User: The target is an OstA family protein from Magnetococcus, possibly just one domain of it, and the binder is a 71-residue minibinder.
Target sequence: MISADRLEMNEKQQIALFLGNVQAEEGEMQLSSDKMKVHYRPRQEGAKQTDRIREILAEGNVTLRQGEHIGRAAKAKYHVGKRFLVLEGDKKRAAVVQRNKDRLEGQRIHLMMDDQRRIQKVTVQGGQSGRVSAVITPEGDMQPVPGKKP
Starting binder sequence: MSDRLKARITVDADGTLWIDVSAGESELRIPVDSDDPEYPTAPPPGVVLELERGDDGILRVRPRPRTEDDQ

Structure prediction before any mutation:
């Protein structure tokens, strides 16, 4: 479900562009941005429904919420087929992902997701910009701590 | 004034990708494929969505502002 102030459809480029206070919800994931582009593939013979959407790009004041994860970025690109999301900073601000007291910042943050769009792994990529690169695996299916019950 | 549109993206059995757009009680289904020469031109009466195709070929969809004049 995507909500916005307006929608523009560019048939020539196969883009649906949502504009103005865009909010998208998929399961428990919530994303907001200034605009969102949905890039399609052309319809093909023997079309497979899973391949009709190539990618989704959110731009401007991106905020991502899923459970205790909070992300902030200038851009977010979701690679539908590969099930990962890239958060990108801009010249002014790095991308940020926070879960409880854990906070990660970097030029690019990769979030790998499962079938239900739950965040399974977070990787920070700094590249040549001098940003810290780190791999942090959030708790996914963790064993209970001895002495504590669920 | 500024009702928001909501959209769902679905794929039918023919592989056509649809955007189901709603605003308030109104709903409109727009195909994204350019095979169809007949695009939605105007919503039925009572729909609060506006559609406009520009010279650039871009279809623009937005909530029609509800005013105190609307019934």
């Amino acid at each position: 479900m995507i909500s916005a102030d307006r929608l523009e459809m560019n048939e020539k480029q196969q883009i649906a562009l949502f504009l103005g206070n865009v909010q998208a919800e998929e399961g428990e994931m919530q994303l907001s941005s200034d605009k969102m582009k949905v890039h399609y593939r052309p319809r093909q013979e023997g079309a497979k429904q899973t391949d009709r959407i190539r990618e989704i790009l959110a731009e401007g004041n991106v905020t991502l919420r899923q459970g205790e994860h909070i992300g902030r970025a200038a851009k977010a690109k979701y690679h539908v087929g590969k099930r990962f999301l890239v958060l990108e900073g801009d010249k002014k601000r790095a991308a940020v992902v926070q879960r409880n007291k854990d906070r990660l910042e970097g030029q690019r943050i990769h979030l790998m997701m499962d079938d239900q769009r739950r965040i399974q792994k977070v990787t920070v990529q700094g590249g040549q910009s001098g940003r810290v690169s780190a791999v942090i695996t959030p708790e996914g299916d963790m064993q209970p701590v001895p002495g504590k019950k669920p | 004034m500024s009702d928001r549109l909501k959209a769902r993206i679905t794929v039918d059995a023919d592989g056509t990708l649809w955007i189901d757009v709603s605003a308030g009680e109104s709903e409109l289904r727009i195909p994204v494929d350019s095979d169809d020469p007949e695009y939605p031109t105007a919503p039925p009466p009572g729909v609060v969505l506006e559609l406009e195709r520009g010279d650039d070929g871009i279809l623009r969809v937005r909530p029609r502002p509800r005013t105190e004049d609307d019934q």
What does the site look like, and how does this binder sit on it?

Model: The site is built mostly from target strands. The stretch M1 to N10 forms one edge, with A16, L17, F18, V38 and Y40 adding hydrophobic surface and the loop residues R43, R52 and E11 adding charge. The binder's strand 1 runs along the target's first strand: L5 and A7 pair backbone to backbone with the target's A4 and I2. On the binder's strand 5, L59 and V61 do the same with the target's M9 and L7. Around that frame, binder R4 reaches the target's D5, binder D33 reaches R52, and binder R60 reaches E8. Both the complexes and the verdicts on them are computed, not measured, so whether any of these designs really binds is unknown.

User: Take the starting binder as the reference. The first mutant carries L5I and R53P. L5 lies on strand 1, and R53 is on strand 4 with no steady target contact. What happens?

Model: This mutant is a much poorer predicted binder, so the reference stays. L5 touches the target's A4, D5, R6, L7 and F18 as well as pairing with A4's backbone. The model finds no reliable placement for the mutant, so its new contacts can't be read. Isoleucine is as greasy as leucine but shaped differently, and proline often disturbs a strand; either could be the cause, and the pair can't be separated here.

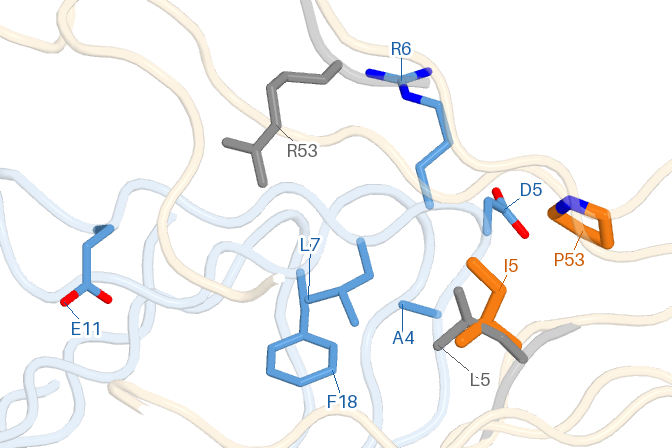
Close-up of L5I and R53P, with the old side chains in gray, the new ones in orange and the target's A4, D5, R6, L7, E11 and F18 in blue. Each close-up shows one of several predicted models, with close polar atoms joined by dashes; a bond that most other predictions lack is treated as absent in the text.

User: Next, D33Y with L59M. D33 is a loop residue facing the target's R52, and L59 is on strand 5 beside the target's M9.

Model: Binding is predicted to be much worse, and the reference is unchanged. D33 makes a salt bridge with the target's R52, and tyrosine has no negative charge to replace it. That is a likely cost, though L59M changes a second contact point at the same time, and no trustworthy pose shows what either new side chain does.

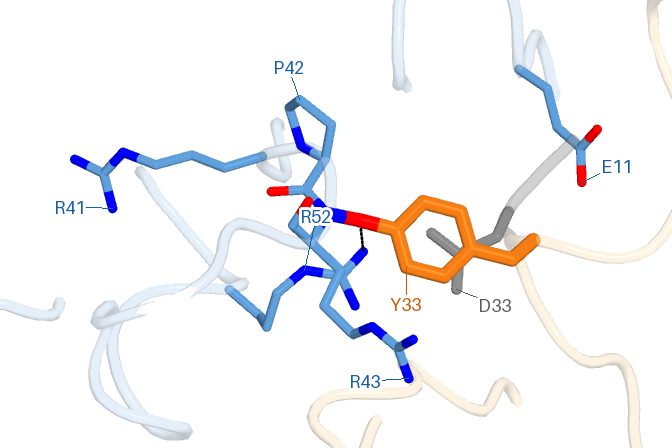
Close-up of D33Y near the target's E11, R41, P42, R43 and R52.

User: What about L5M alone? Methionine is also hydrophobic and about as large as leucine.

Model: L5M is predicted to impair binding, by a plain margin, so L5 stays. Because this swap is alone, the loss belongs to position 5. The mutant's pose is too uncertain to read, but methionine's longer, unbranched side chain may simply fill the space among the target's A4, L7 and F18 less well than leucine.

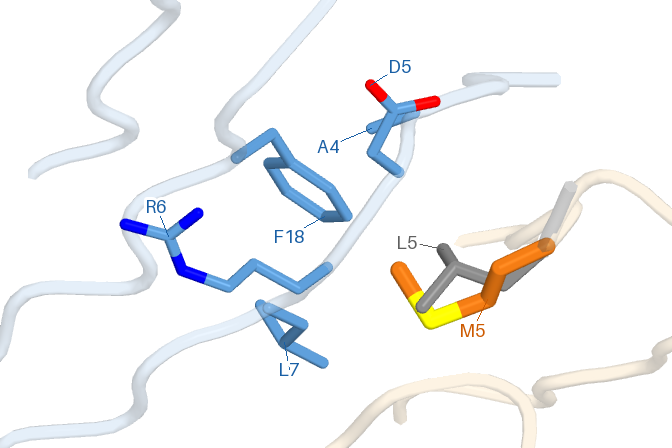
Close-up of L5M near the target's A4, D5, R6, L7 and F18.

User: Now R4H and I9V together. R4 is in the loop just before strand 1, and I9 is further along that strand, against the target's V38.

Model: The pair is a poorer predicted binder, and the reference holds. R4 does a lot of work: its side chain hydrogen-bonds to the backbone of the target's S3, G20 and N21 and to S3's side chain, and it forms a salt bridge with D5. Histidine is shorter and usually uncharged, so it probably can't cover all of that. I9V trims a hydrophobic side chain as well, and its share of the loss is unknown.

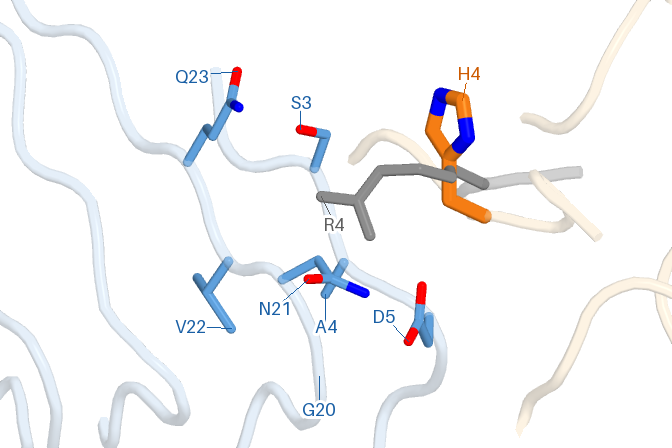
Close-up of R4H near the target's S3, A4, D5, G20, N21, V22 and Q23.

User: D33Y comes round again, this time with R62K. R62 is on strand 5, only lightly in contact with the target's D5 and R6.

Model: Again the mutant is predicted to bind much worse, and it is dropped. R62K keeps the positive charge at a lightly used position, whereas D33Y gives up the negative charge facing the target's R52. That makes D33Y the likelier culprit, but it has never been tried alone, so this remains an inference.

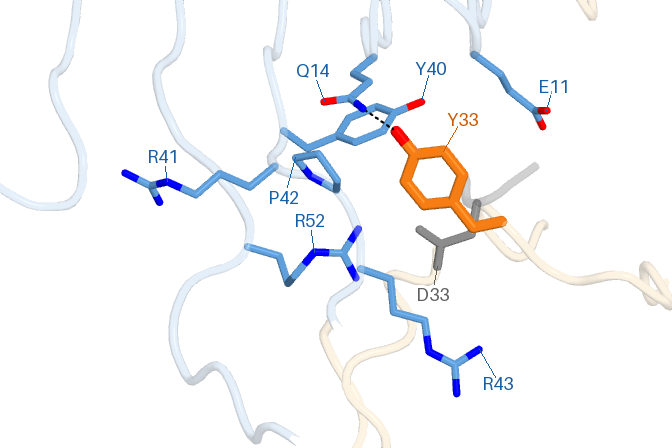
Close-up of D33Y near the target's E11, Q14, Y40, R41, P42, R43 and R52.

User: D35S is a single swap in the same loop as D33. D35 has no steady contact with the target. Does anything change?

Model: Yes, D35S is a better predicted binder, and it becomes the reference. The backbone of S35 now hydrogen-bonds to the target's E11, and the backbone of the binder's V32 gains a hydrogen bond to Y40. A plausible reason is charge: aspartate and E11 are both negative, and serine removes that repulsion.

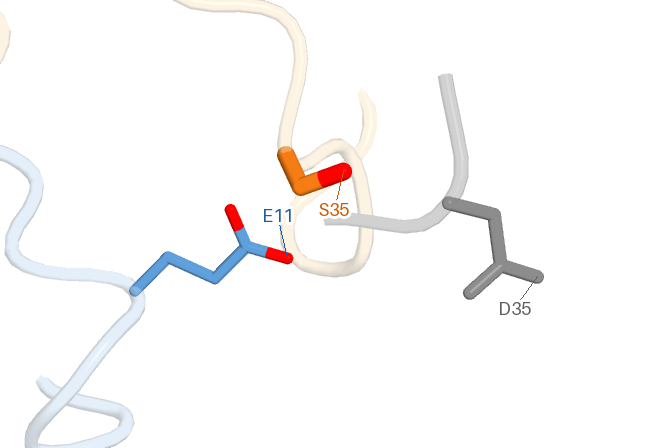
Close-up of D35S near the target's E11, with the old binder laid onto the new pose.

User: With S35 in place, try V11A and L59F. V11 is on strand 1 beside the target's Q49 and R52, and L59 sits against M9.

Model: This mutant is predicted to bind far worse, so both swaps are discarded. Alanine offers less surface to the target's Q49 and R52, while phenylalanine is bulkier than the leucine next to M9. One or both may hurt, but the swaps come together and the modelled pose is too unsure to show which.

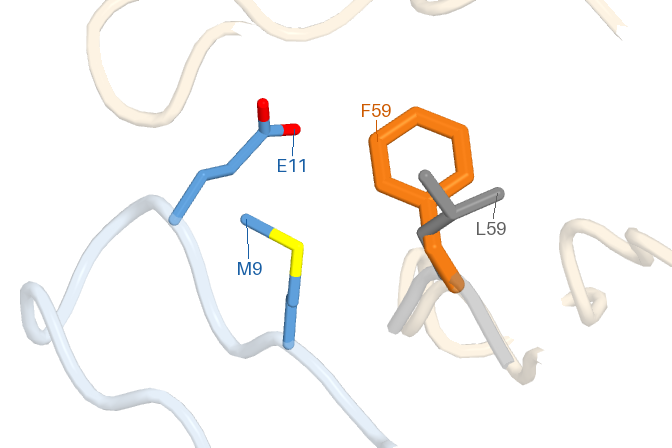
Close-up of L59F near the target's M9 and E11.

User: Next come L17A and I58W. L17 is on strand 2 against the target's Y40 and R52, and I58 is on strand 5 against E8 and N10. One side chain shrinks and the other grows.

Model: Together they are predicted to improve binding, and the double mutant is the new reference. A17 keeps its contact with the target's R52 but loses Y40. W58 still touches E8 and N10 and adds M9 and I15, which suits a large aromatic side chain. Elsewhere, the binder's R53 gains a salt bridge with E11 and V11 reaches T50, while the backbone hydrogen bonds from V32 to Y40 and from S35 to E11 disappear, as does L59's side-chain contact with M9. The net effect is favorable, but the credit can't be divided between the two swaps.

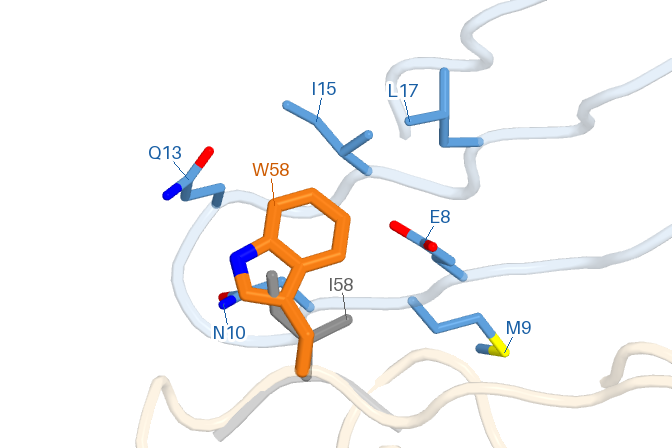
Close-up of I58W near the target's E8, M9, N10, Q13, I15 and L17.

User: On that reference, consider I9Q with V32A. I9 now touches the target's V38 and I53, and V32 is a loop residue against Y40.

Model: The result is a much poorer predicted binder, and the reference stands. Q9 keeps I53 but loses V38, and A32 still touches Y40. The binder's I19 picks up Y40, while L5 loses its side-chain contact with A4. A polar glutamine between two hydrophobic target residues is a reasonable suspect, though V32A may contribute too.

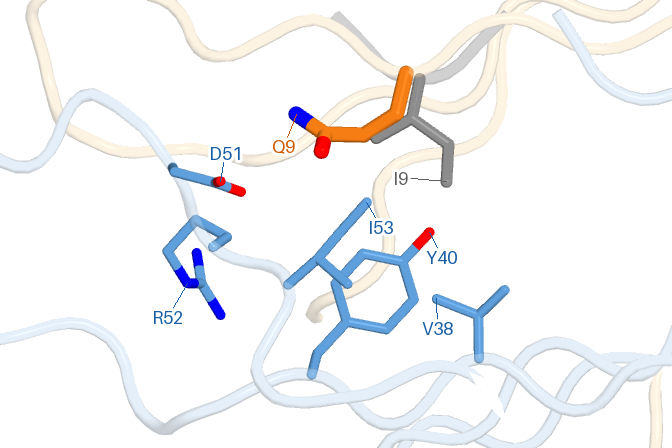
Close-up of I9Q near the target's V38, Y40, D51, R52 and I53.

User: K6I and L59Y, then. K6 is on strand 1 and lies against the target's M1; L59 pairs with M9 through its backbone.

Model: Predicted binding drops sharply, so neither swap is kept. K6I trades a charged side chain for a hydrophobic one that could, on paper, suit M1, so the contacts give no clear reason to blame it. L59Y puts a larger, more polar side chain at position 59. No dependable pose exists to settle the matter.

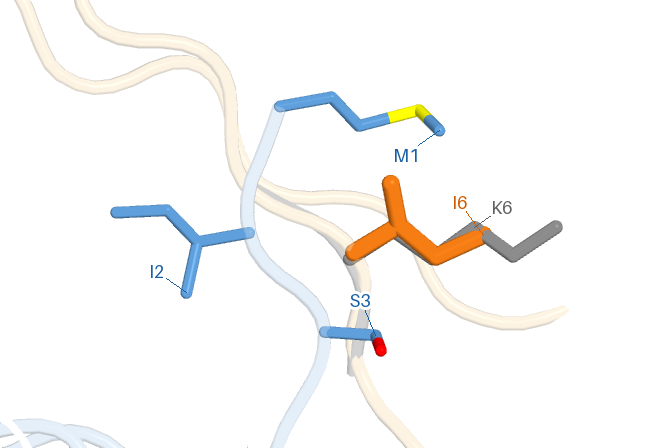
Close-up of K6I near the target's M1, I2 and S3.

User: How about I30E plus D56S? I30 is on strand 3 against the target's M9, and D56 is a loop residue only just within reach of N10.

Model: The pair is predicted to impair binding severely, and the reference is kept. I30 offers M9 a hydrophobic partner, and glutamate puts a negative charge there instead, which is a poor match. D56 has little contact to lose, so I30E looks like the heavier burden, but the two swaps aren't tested apart.

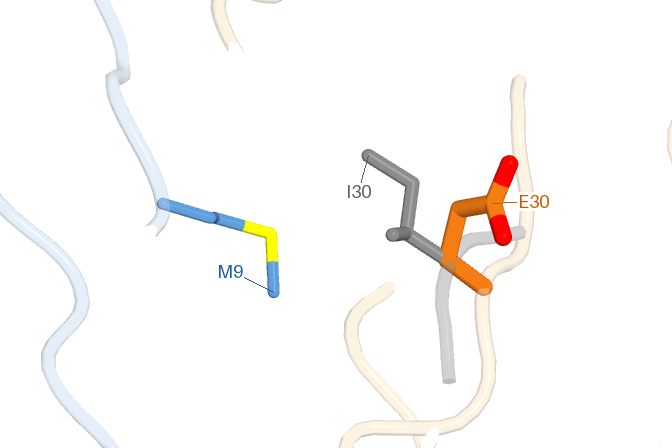
Close-up of I30E near the target's M9.

User: A7E and G15W are next. A7 is on strand 1, pairing with the target's I2 and touching F18. G15 is on strand 2, and its backbone hydrogen-bonds to R52.

Model: This is another much poorer predicted binder, and it isn't carried forward. Both swaps put a large side chain where a very small one sits close to the target, and glutamate also brings a charge next to F18. Crowding is the likely problem, but without a credible pose the blame can't be assigned.

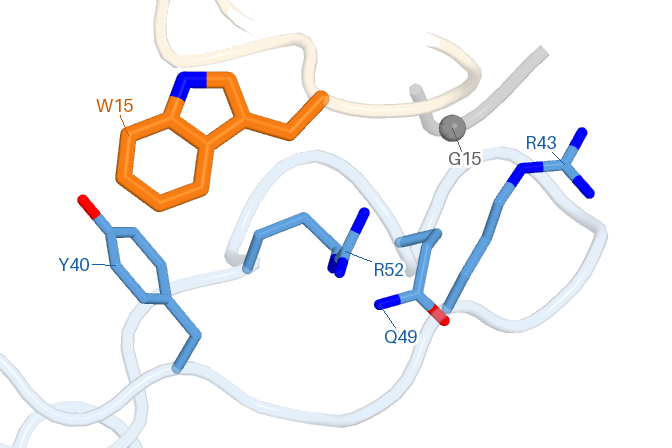
Close-up of G15W near the target's Y40, R43, Q49 and R52, with the variant laid onto the earlier design's pose.

User: Back to position 5 with L5Q alone. Glutamine is close to leucine in size but polar.

Model: L5Q is predicted to bind far worse, so leucine remains. The loss is larger than the one predicted for L5M, and here too the swap stands alone. Similar size isn't enough: a polar side chain probably fits badly beside the target's A4, L7 and F18.

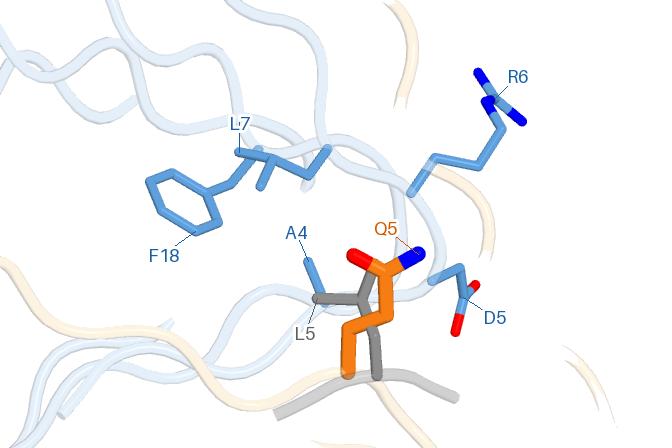
Close-up of L5Q near the target's A4, D5, R6, L7 and F18.

User: Now S35D and W58T, which restores the aspartate at 35 and replaces the tryptophan. S35 currently touches the target's M9 and E11, and W58 touches E8, M9, N10 and I15.

Model: Binding is predicted to be worse, and the reference keeps S35 and W58. D35 sits close to the target's E11, so like charges face each other, and its contact with M9 is gone. T58 keeps E8 and gains a hydrogen bond to N10, but loses M9 and I15. The salt bridge from the binder's R53 to E11 and V11's contact with T50 also vanish. From this mutant alone, the cost can't be split.

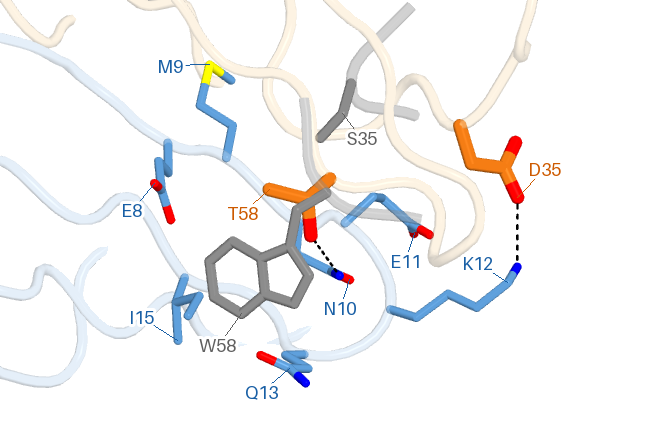
Close-up of W58T and S35D near the target's E8, M9, N10, E11, K12, Q13 and I15.

User: Then W58T by itself should help separate them.

Model: It does: W58T alone is predicted to bind about as well as the reference, so nothing is updated. T58 gives up the contacts with E8, M9, N10 and I15 in exchange for a hydrogen bond to N10, and the R53 salt bridge and V11's contact with T50 are again lost. Why that comes out even isn't clear from the contacts. It does suggest that S35D carries most of the cost in the previous mutant, in line with charge repulsion from E11, and that tryptophan isn't essential at 58.

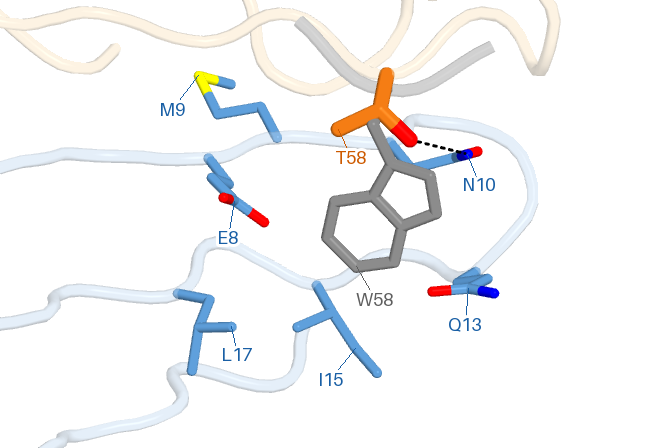
Close-up of W58T near the target's E8, M9, N10, Q13, I15 and L17.

User: P43S and V47I are both away from the target. P43 is in a loop and V47 is on strand 4, and neither has a steady contact. Does the pair matter?

Model: It is a better predicted binder, and both swaps join the reference. Neither S43 nor I47 gains a steady target contact, so the interface doesn't explain the gain. An effect on the binder's own fold is possible, but nothing here shows it, and the two swaps aren't separated.

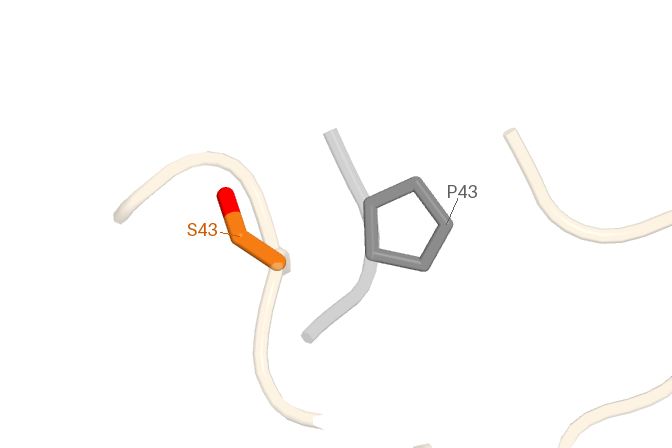
Close-up of P43S, with no target residue near enough to be drawn.

User: So which design comes out on top, and what does this target want from a binder?

Model: The last mutant is the overall best, and it is predicted to bind far better than the starting design. It carries D35S, L17A, I58W, P43S and V47I.
Final binder sequence: MSDRLKARITVDADGTAWIDVSAGESELRIPVDSSDPEYPTASPPGIVLELERGDDGWLRVRPRPRTEDDQ

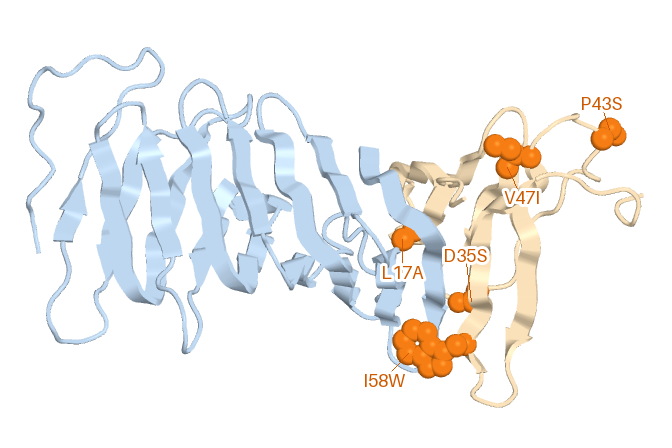
The whole final complex, with the target in pale blue, the binder in pale orange and the side chains that differ from the start as orange spheres.

The predictions favor keeping the strand pairing, with L5 and A7 along the target's first strand and L59 and V61 beside M9 and L7. Position 5 has the clearest evidence: leucine is preferred, methionine alone is worse and glutamine alone is much worse. At 59, methionine, phenylalanine and tyrosine all appear in much poorer mutants, but always with a partner swap, so keeping leucine is prudent rather than proven.

Charge should complement the target. R4 suits D5 and the nearby backbone, D33 suits R52, and R60 suits E8, although R4 and D33 were changed only in pairs and R60 not at all. Near E11, a negative charge is best avoided: serine at 35 beats aspartate in the single swap, and the later mutants agree.

I9 and I30 face hydrophobic target residues and seem to need greasy side chains, while A7 and G15 probably need to stay small; all of this evidence comes from paired swaps. Position 58 is more forgiving, since tryptophan and threonine are predicted to do about equally well. Finally, the gain from P43S and V47I is a reminder that positions without target contacts can still matter to the prediction, even when the reason is out of sight.